Biochemist: What surface of the target does the binder cover?

Structural biologist: A patch of helices, strands and loops on a PadR N-terminal domain-containing transcription regulator from Bacillales. It mixes tyrosines, glycines and aliphatic side chains with a few basic ones. The structures and the verdicts on binding are all computed, with no experiment behind them.

Biochemist: The target's sequence is: MDRTSLIKGHLEMCVLSILSKKKSYGYEIMKELEVHNLKLKGVGSIYPILTKLKIQEWVNTYQEVTDSGKVRIYYEINENGKIRLEKKINEWLELQSDIQTLLKSGLKGDLLK

The starting design, a 63-residue helical minibinder, is: SRYDELTGNEQYFYHVVEQHEGPDAAEEYADWYLEQARPNAPTREAMDAAARRFIDRVEAEDQ

Co-folded model of the target and the binder:
């Protein structure tokens, strides 16, 4: 099931959070999303996200040679990206709180803490 | 480079492979795709699946 539709517009926040812990490349980023049950529809879904992060200058890119001699493109969050990440996290937490308040006041609101 | 032999959607997935595995892998993908995968990738979804298989193979080889 593609759960990413529930967080449409916030996948860049998830990717920036992954990169805030360690620089990474496209495959590795996709696999980390999957570990958190955010499986993308296809391998093409990561491309527009990483492209936007680079164009917006929230990440820097590096080419590094692997142990097998192949070149990979690594993404690393920069200071602008950290500011963006904090902003998006705060927006998400506010949205989550507002929706939870709305749901709690309605039918079966007792299911929510 | 066989990039210019690819159509627009095929070029998109060349760049997808490049982001996932780097520029050398993208060139290998283009060769493999044109020689073997193209007849079985008539839709964008099939092209994505082909790119996924290639990416998984590259990662398995790197261990």
């Amino acid at each position: 099931m593609d759960r990413t539709s529930l967080i449409k517009g916030h996948l860049e926040m998830c990717v920036l959070s992954i990169l805030s812990k360690k620089k990474s490349y496209g495959y590795e980023i996709m696999k980390e999303l999957e570990v958190h049950n955010l499986k993308l529809k296809g391998v093409g879904s990561i491309y527009p996200i990483l492209t936007k992060l680079k164009i917006q200058e929230w990440v820097n890119t590096y080419q590094e040679v692997t142990d097998s001699g192949k070149v990979r493109i690594y993404y690393e969050i920069n200071e602008n990206g950290k500011i963006r990440l904090e902003k998006k996290i705060n927006e998400w937490l506010e949205l989550q709180s507002d929706i939870q308040t709305l749901l709690k006041s309605g039918l079966k609101g007792d299911l929510l803490k | 480079s066989r990039y210019d032999e690819l159509t627009g959607n095929e070029q998109y997935f060349y760049h997808v492979v490049e982001q996932h595995e780097g520029p050398d892998a993208a060139e290998e993908y283009a060769d493999w795709y044109l020689e073997q995968a193209r007849p079985n990738a008539p839709t964008r979804e099939a092209m994505d699946a082909a790119a996924r298989r290639f990416i998984d193979r590259v990662e398995a080889e790197d261990q």

Every substitution is in the binder, and each mutant is built on and compared with the working design, the best so far. What does histidine 15 to phenylalanine do?

Structural biologist: The predicted effect is neutral, so His15 stays. Either ring rests against the target's Tyr47 from the binder's first helix, which suggests that histidine's polar nitrogens add little here.

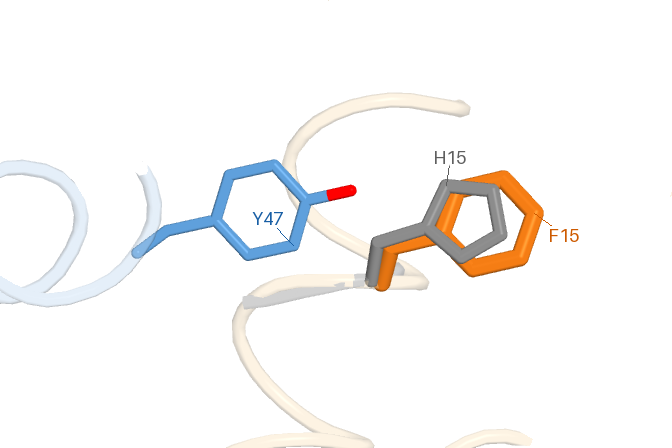
Histidine 15 to phenylalanine beside the target's Tyr47, with the old side chain gray, the new one orange and target residues blue. The close-ups each come from a single predicted structure, whose polar contacts are dashed; a bond that most other predictions lack is treated as absent in the text.

Biochemist: And valine 16 to serine with proline 23 to leucine?

Structural biologist: Strongly negative, with no reliable docking predicted. Val16 normally lies against the target's Val43, Gly44 and Tyr47, while Pro23, in the second helix, meets its Val71 and Ile73. Serine may be too polar for the first patch, but both changes come together, so neither can be singled out.

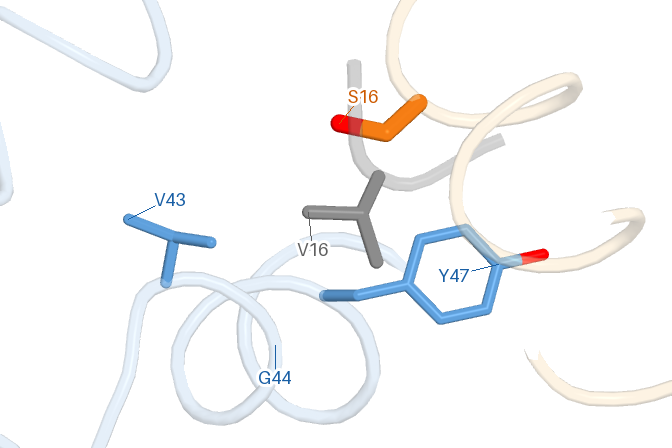
Valine 16 to serine, overlaid on the earlier design's pose, with the target's Val43, Gly44 and Tyr47.

Biochemist: What about phenylalanine 13 to glutamine and glutamate 59 to tyrosine?

Structural biologist: The predicted effect is large and negative, and the binder's placement becomes uncertain. Phe13 only grazes the target's Gly44. Glu59, in the third helix, lies against the target's Tyr25 and Tyr27, hydrogen-bonds to Tyr25 and forms a salt bridge with Arg72. Losing that carboxylate is a plausible cause, though Phe13 could matter to the binder's own fold.

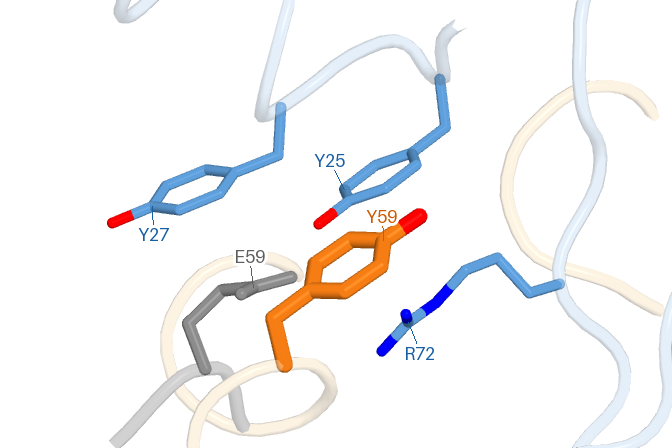
Glutamate 59 to tyrosine, with the target's Tyr25, Tyr27 and Arg72.

Biochemist: How does glutamate 21 to glutamine fare?

Structural biologist: Its predicted effect is positive, and Gln21 enters the working design. At the end of the first helix, a salt bridge with the target's Arg72 becomes a hydrogen bond, and the binder's His20 gains a backbone hydrogen bond with the target's Tyr27. Arg72 already pairs with the binder's Glu59 and Asp62, so another negative charge may be surplus.

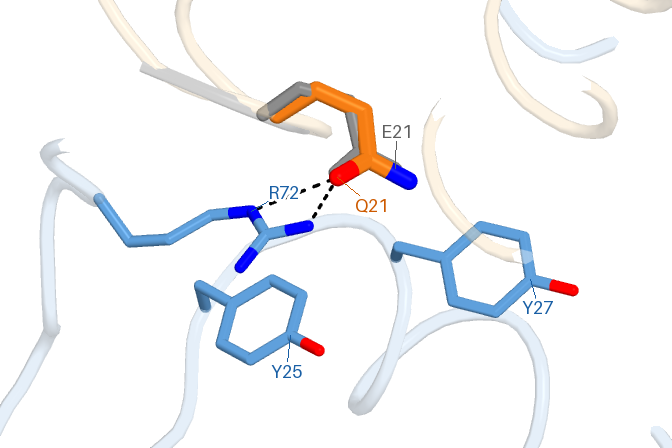
Glutamate 21 to glutamine, with the target's Tyr25, Tyr27 and Arg72.

Biochemist: Next is glutamine 19 to alanine.

Structural biologist: The prediction is positive, so Ala19 is carried forward. Gln19 packs against the target's Tyr47 and Leu50 and hydrogen-bonds to Thr51 and the Tyr47 backbone. Alanine gives all that up, keeping just the backbone bond to the target's Gly26. The contacts don't explain the gain; perhaps a small side chain lets the helix settle more comfortably.

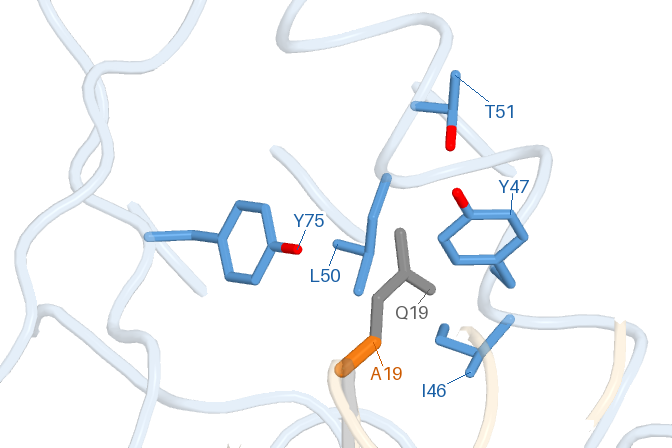
Glutamine 19 to alanine, with the target's Ile46, Tyr47, Leu50, Thr51 and Tyr75.

Biochemist: What happens with histidine 15 to valine, histidine 20 to asparagine and glutamate 59 to leucine?

Structural biologist: A strongly negative predicted effect, with no trustworthy arrangement of the complex. His20 normally nestles among the target's Gly26, Tyr27, Met30, Val43 and Ile46, a largely nonpolar pocket that asparagine may fill poorly. But the ring against the target's Tyr47 and the Glu59 carboxylate also disappear, so the cause is unresolved.

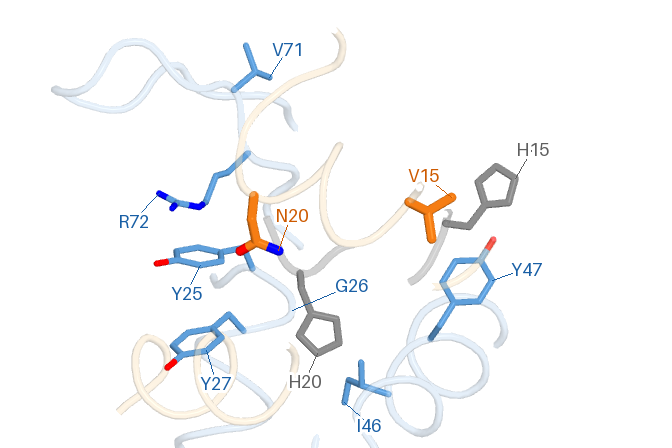
Histidine 20 to asparagine and histidine 15 to valine, overlaid on the earlier pose, with target residues including Gly26, Tyr27, Ile46 and Tyr47.

Biochemist: And histidine 20 to methionine with glutamate 59 to leucine?

Structural biologist: Here the predicted effect is heavily negative. Met20 occupies the pocket but loses contact with the target's Val43 and the backbone bond to Tyr27. Leu59 still touches the target's Tyr27, yet cannot hydrogen-bond to Tyr25 or pair with Arg72. Either set of losses could matter.

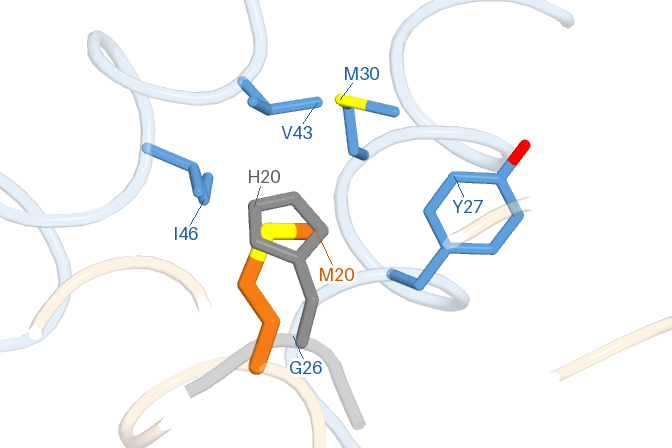
Histidine 20 to methionine, with the target's Gly26, Tyr27, Met30, Val43 and Ile46.

Biochemist: What does valine 16 to tryptophan do alone?

Structural biologist: It has a large negative effect, leaving no convincing predicted complex. Valine fits against the target's Val43, Gly44 and Tyr47, where glycine allows a close approach. An indole is probably too bulky for that space.

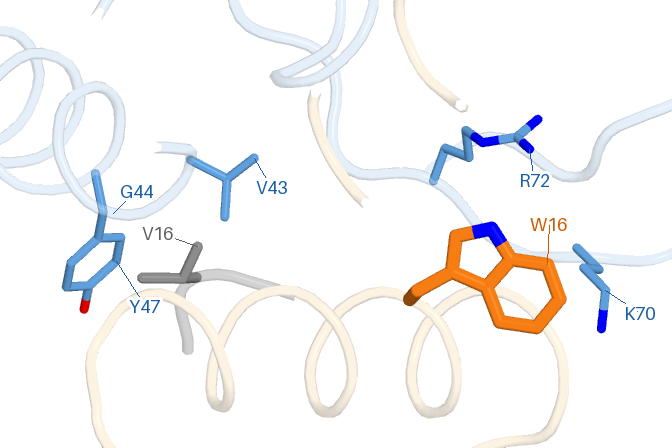
Valine 16 to tryptophan, overlaid on the earlier pose, with target residues including Val43, Gly44 and Tyr47.

Biochemist: And tyrosine 12 to tryptophan?

Structural biologist: The predicted effect is neutral, and Tyr12 is retained. From the first helix, tyrosine hydrogen-bonds to the backbone of the target's Gly44 and leans on Tyr47. Tryptophan drops the bond but spreads over the target's Gly44, Tyr47 and Pro48, apparently an even trade.

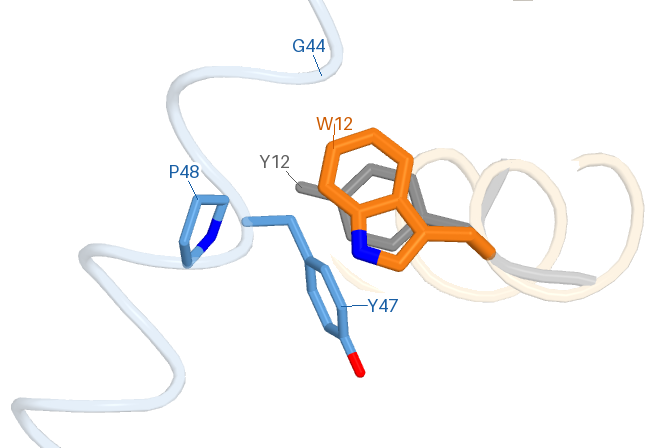
Tyrosine 12 to tryptophan, with the target's Gly44, Tyr47 and Pro48.

Biochemist: How about histidine 20 to methionine with isoleucine 55 to leucine?

Structural biologist: The pair has a positive predicted effect, and both join the working design. Met20 sits in the pocket and makes backbone hydrogen bonds with the target's Gly26 and Tyr27. Leu55, in the third helix, covers the target's Tyr27 and Val43 as isoleucine does. The binder's Ala19 exchanges its bond to Gly26 for one to the target's Tyr75, and now touches Tyr47.

Neither substitution is isolated, but Met20 is evidently tolerable, which casts suspicion on Leu59 in the earlier pairing. Glu59 loses its salt bridge here, so its hydrogen bond to the target's Tyr25 may be the more important role.

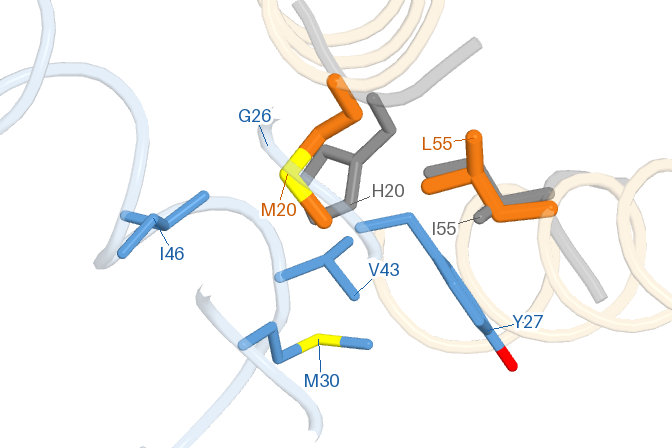
Histidine 20 to methionine and isoleucine 55 to leucine, with the target's Gly26, Tyr27, Met30, Val43 and Ile46.

Biochemist: Then methionine 20 to leucine, glutamine 21 to tryptophan and aspartate 24 to methionine?

Structural biologist: Positive in the prediction, and all three are kept. Leu20 preserves the backbone bonds and reaches the target's Val43, though it leaves Met30. Trp21 gives up the hydrogen bond to the target's Arg72 but lies against Tyr25, Thr66, Lys70 and Arg72, keeping a backbone bond with Ile73. Met24, in the second helix, trades a bond to the target's Val71 backbone for packing on that residue, and still touches Lys70.

Lysine and arginine have long hydrocarbon stems, so covering these strands with nonpolar side chains may help, although the credit cannot be divided.

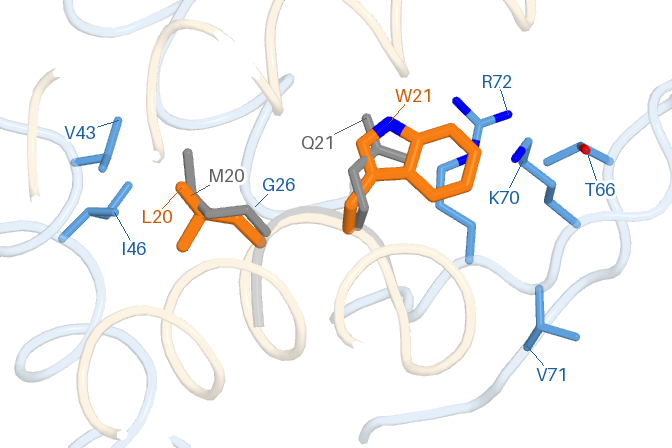
Methionine 20 to leucine and glutamine 21 to tryptophan, with target residues including Val43, Ile46, Thr66, Lys70 and Arg72.

Biochemist: What of glutamate 18 to leucine with alanine 51 to lysine?

Structural biologist: The predicted effect is sharply negative, with no dependable binding position. Glu18 only brushes the target's Ile73, and Ala51 its Val43, so lost contacts explain little. A long, charged lysine might crowd the third helix against Val43, but that is conjecture.

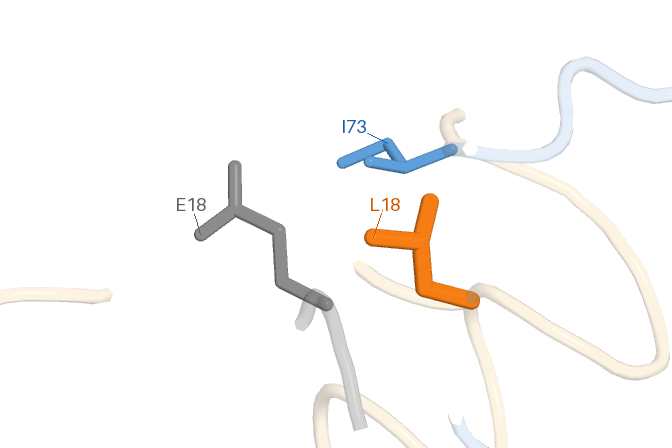
Glutamate 18 to leucine, overlaid on the earlier pose, with the target's Ile73.

Biochemist: And glutamate 18 to tyrosine?

Structural biologist: That is predicted to be neutral, so Glu18 remains. The ring makes fuller contact with the target's Ile73 without evident benefit. Position 18 seems not to need its charge, which hints that Lys51 is the trouble in the previous mutant, without clearing leucine.

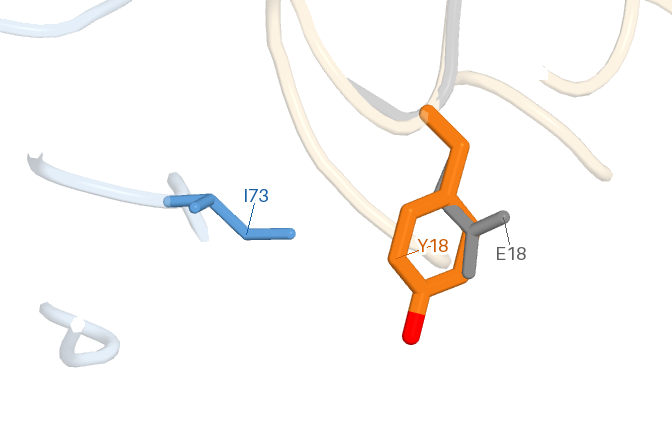
Glutamate 18 to tyrosine, with the target's Ile73.

Biochemist: How do tyrosine 12 to histidine, tryptophan 21 to phenylalanine and aspartate 48 to asparagine fare?

Structural biologist: Together their predicted effect is strongly negative, and the docking is unreliable. The rings at 12 and 21 both shrink. Asp48, in the third helix, normally hydrogen-bonds to the backbone of the target's Val43 and Gly44, and a neutral amide may accept such bonds less well. Any of these could be responsible.

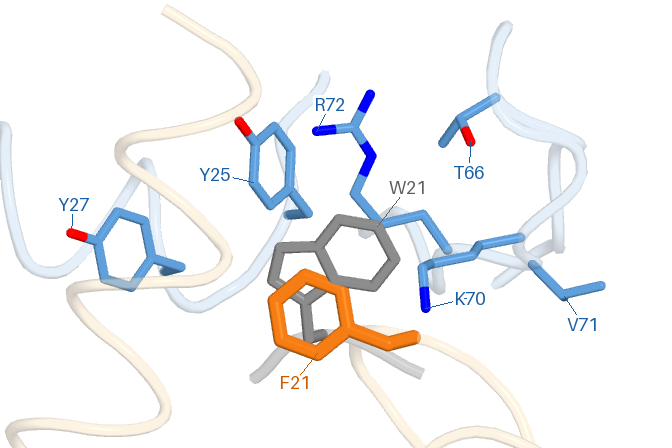
Tryptophan 21 to phenylalanine, overlaid on the earlier pose, with target residues including Tyr25, Thr66, Lys70 and Arg72.

Biochemist: What about glycine 22 to glutamate with aspartate 56 to threonine?

Structural biologist: A large negative effect is predicted, with no well-defined complex. Gly22 lies in the loop between the first two helices, just skimming the target's Val71 and Ile73, and the turn may need glycine's flexibility. Replacing Asp56 also puts its hydrogen bond to the target's Tyr27 at risk.

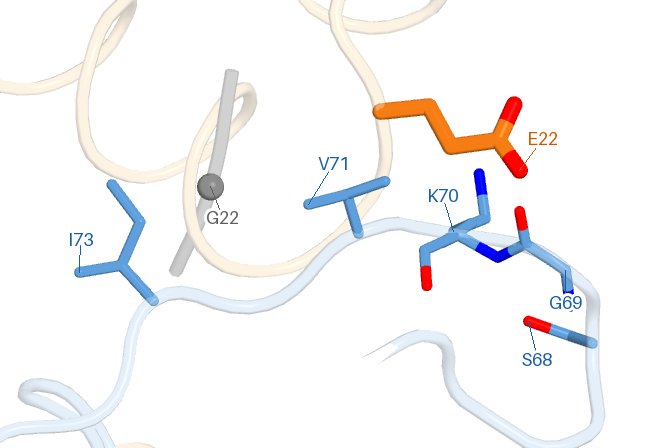
Glycine 22 to glutamate, overlaid on the earlier pose, with target residues including Lys70, Val71 and Ile73.

Biochemist: And leucine 20 to asparagine with leucine 55 to phenylalanine?

Structural biologist: The prediction is strongly negative. Asn20 hydrogen-bonds to the target's backbone but no longer reaches its Val43 or Ile46, while Phe55 keeps leucine's partners. The binder's Val16 also loses the target's Val43, and Trp21 loses Lys70 and its backbone bond with Ile73. An underfilled pocket would fit both Asn20 mutants, though the bulkier Phe55 could also be shifting things.

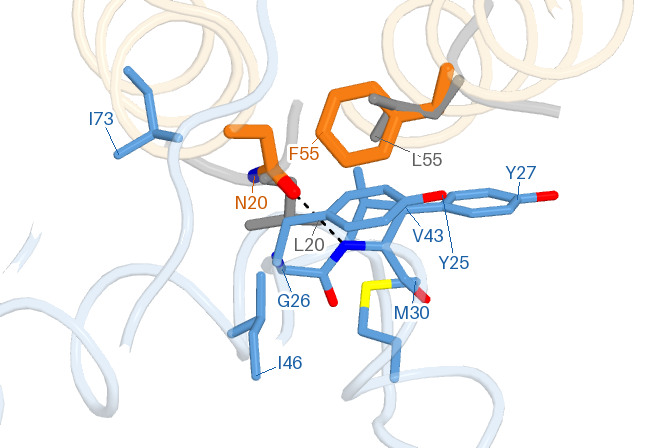
Leucine 20 to asparagine and leucine 55 to phenylalanine, with target residues including Gly26, Tyr27, Val43 and Ile46.

Biochemist: What comes of tyrosine 12 to phenylalanine, tryptophan 21 to arginine and methionine 47 to isoleucine?

Structural biologist: The predicted effect is very negative, with no credible placement. Phe12 lacks the hydroxyl that bonds to the target's Gly44, though Trp12 manages without that bond. Arg21 would bring positive charge near the target's Lys70 and Arg72, a plausible repulsion. The binder's Met47 has no consistent target contact, so isoleucine might act through the fold. The causes remain entangled.

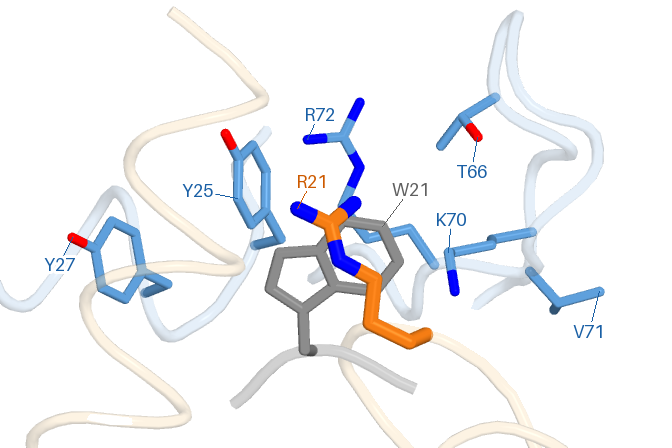
Tryptophan 21 to arginine, overlaid on the earlier pose, with target residues including Tyr25, Thr66, Lys70 and Arg72.

Biochemist: Which design is best overall?

Structural biologist: The one with Ala19, Leu20, Trp21, Met24 and Leu55. Its interface is confidently modelled, and the predicted effect relative to the start is large and positive.

Its sequence is: SRYDELTGNEQYFYHVVEALWGPMAAEEYADWYLEQARPNAPTREAMDAAARRFLDRVEAEDQ

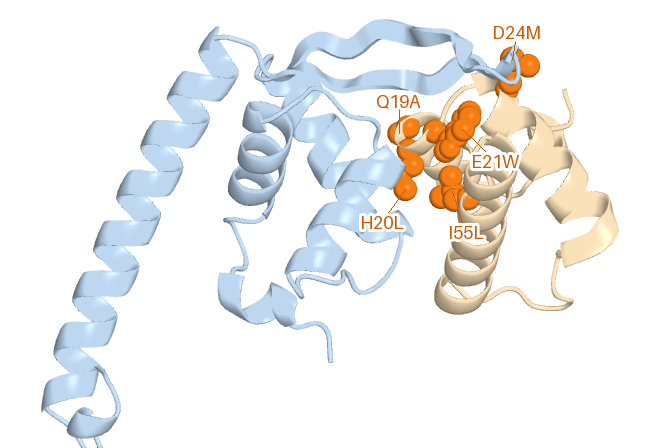
The whole final complex, with the target pale blue, the binder pale orange and side chains that differ from the start as orange spheres.

Biochemist: So what does this target want from a binder?

Structural biologist: The predictions favor a close-fitting nonpolar center. That means compact Val16 against the target's Val43, Gly44 and Tyr47, small Ala19, leucine or methionine at 20 in the pocket by Ile46, and Leu55 over Tyr27 and Val43. Rings at binder positions 12 and 15 cover the target's Tyr47, while Trp21, Pro23 and Met24 cover the strands around its Lys70 to Ile73.

Around that center, they favor keeping the binder's carboxylates: Asp48 for the target's backbone at Val43 and Gly44, Asp56 for Tyr27, Glu59 for Tyr25 and Asp62 for Arg72.

The clearest thing to avoid is bulk at binder position 16. Charge at 21 also looks unfavorable. Asparagine at 20, lysine at 51 and replacing Gly22 or Glu59 are suspect too, though each appears only alongside other substitutions.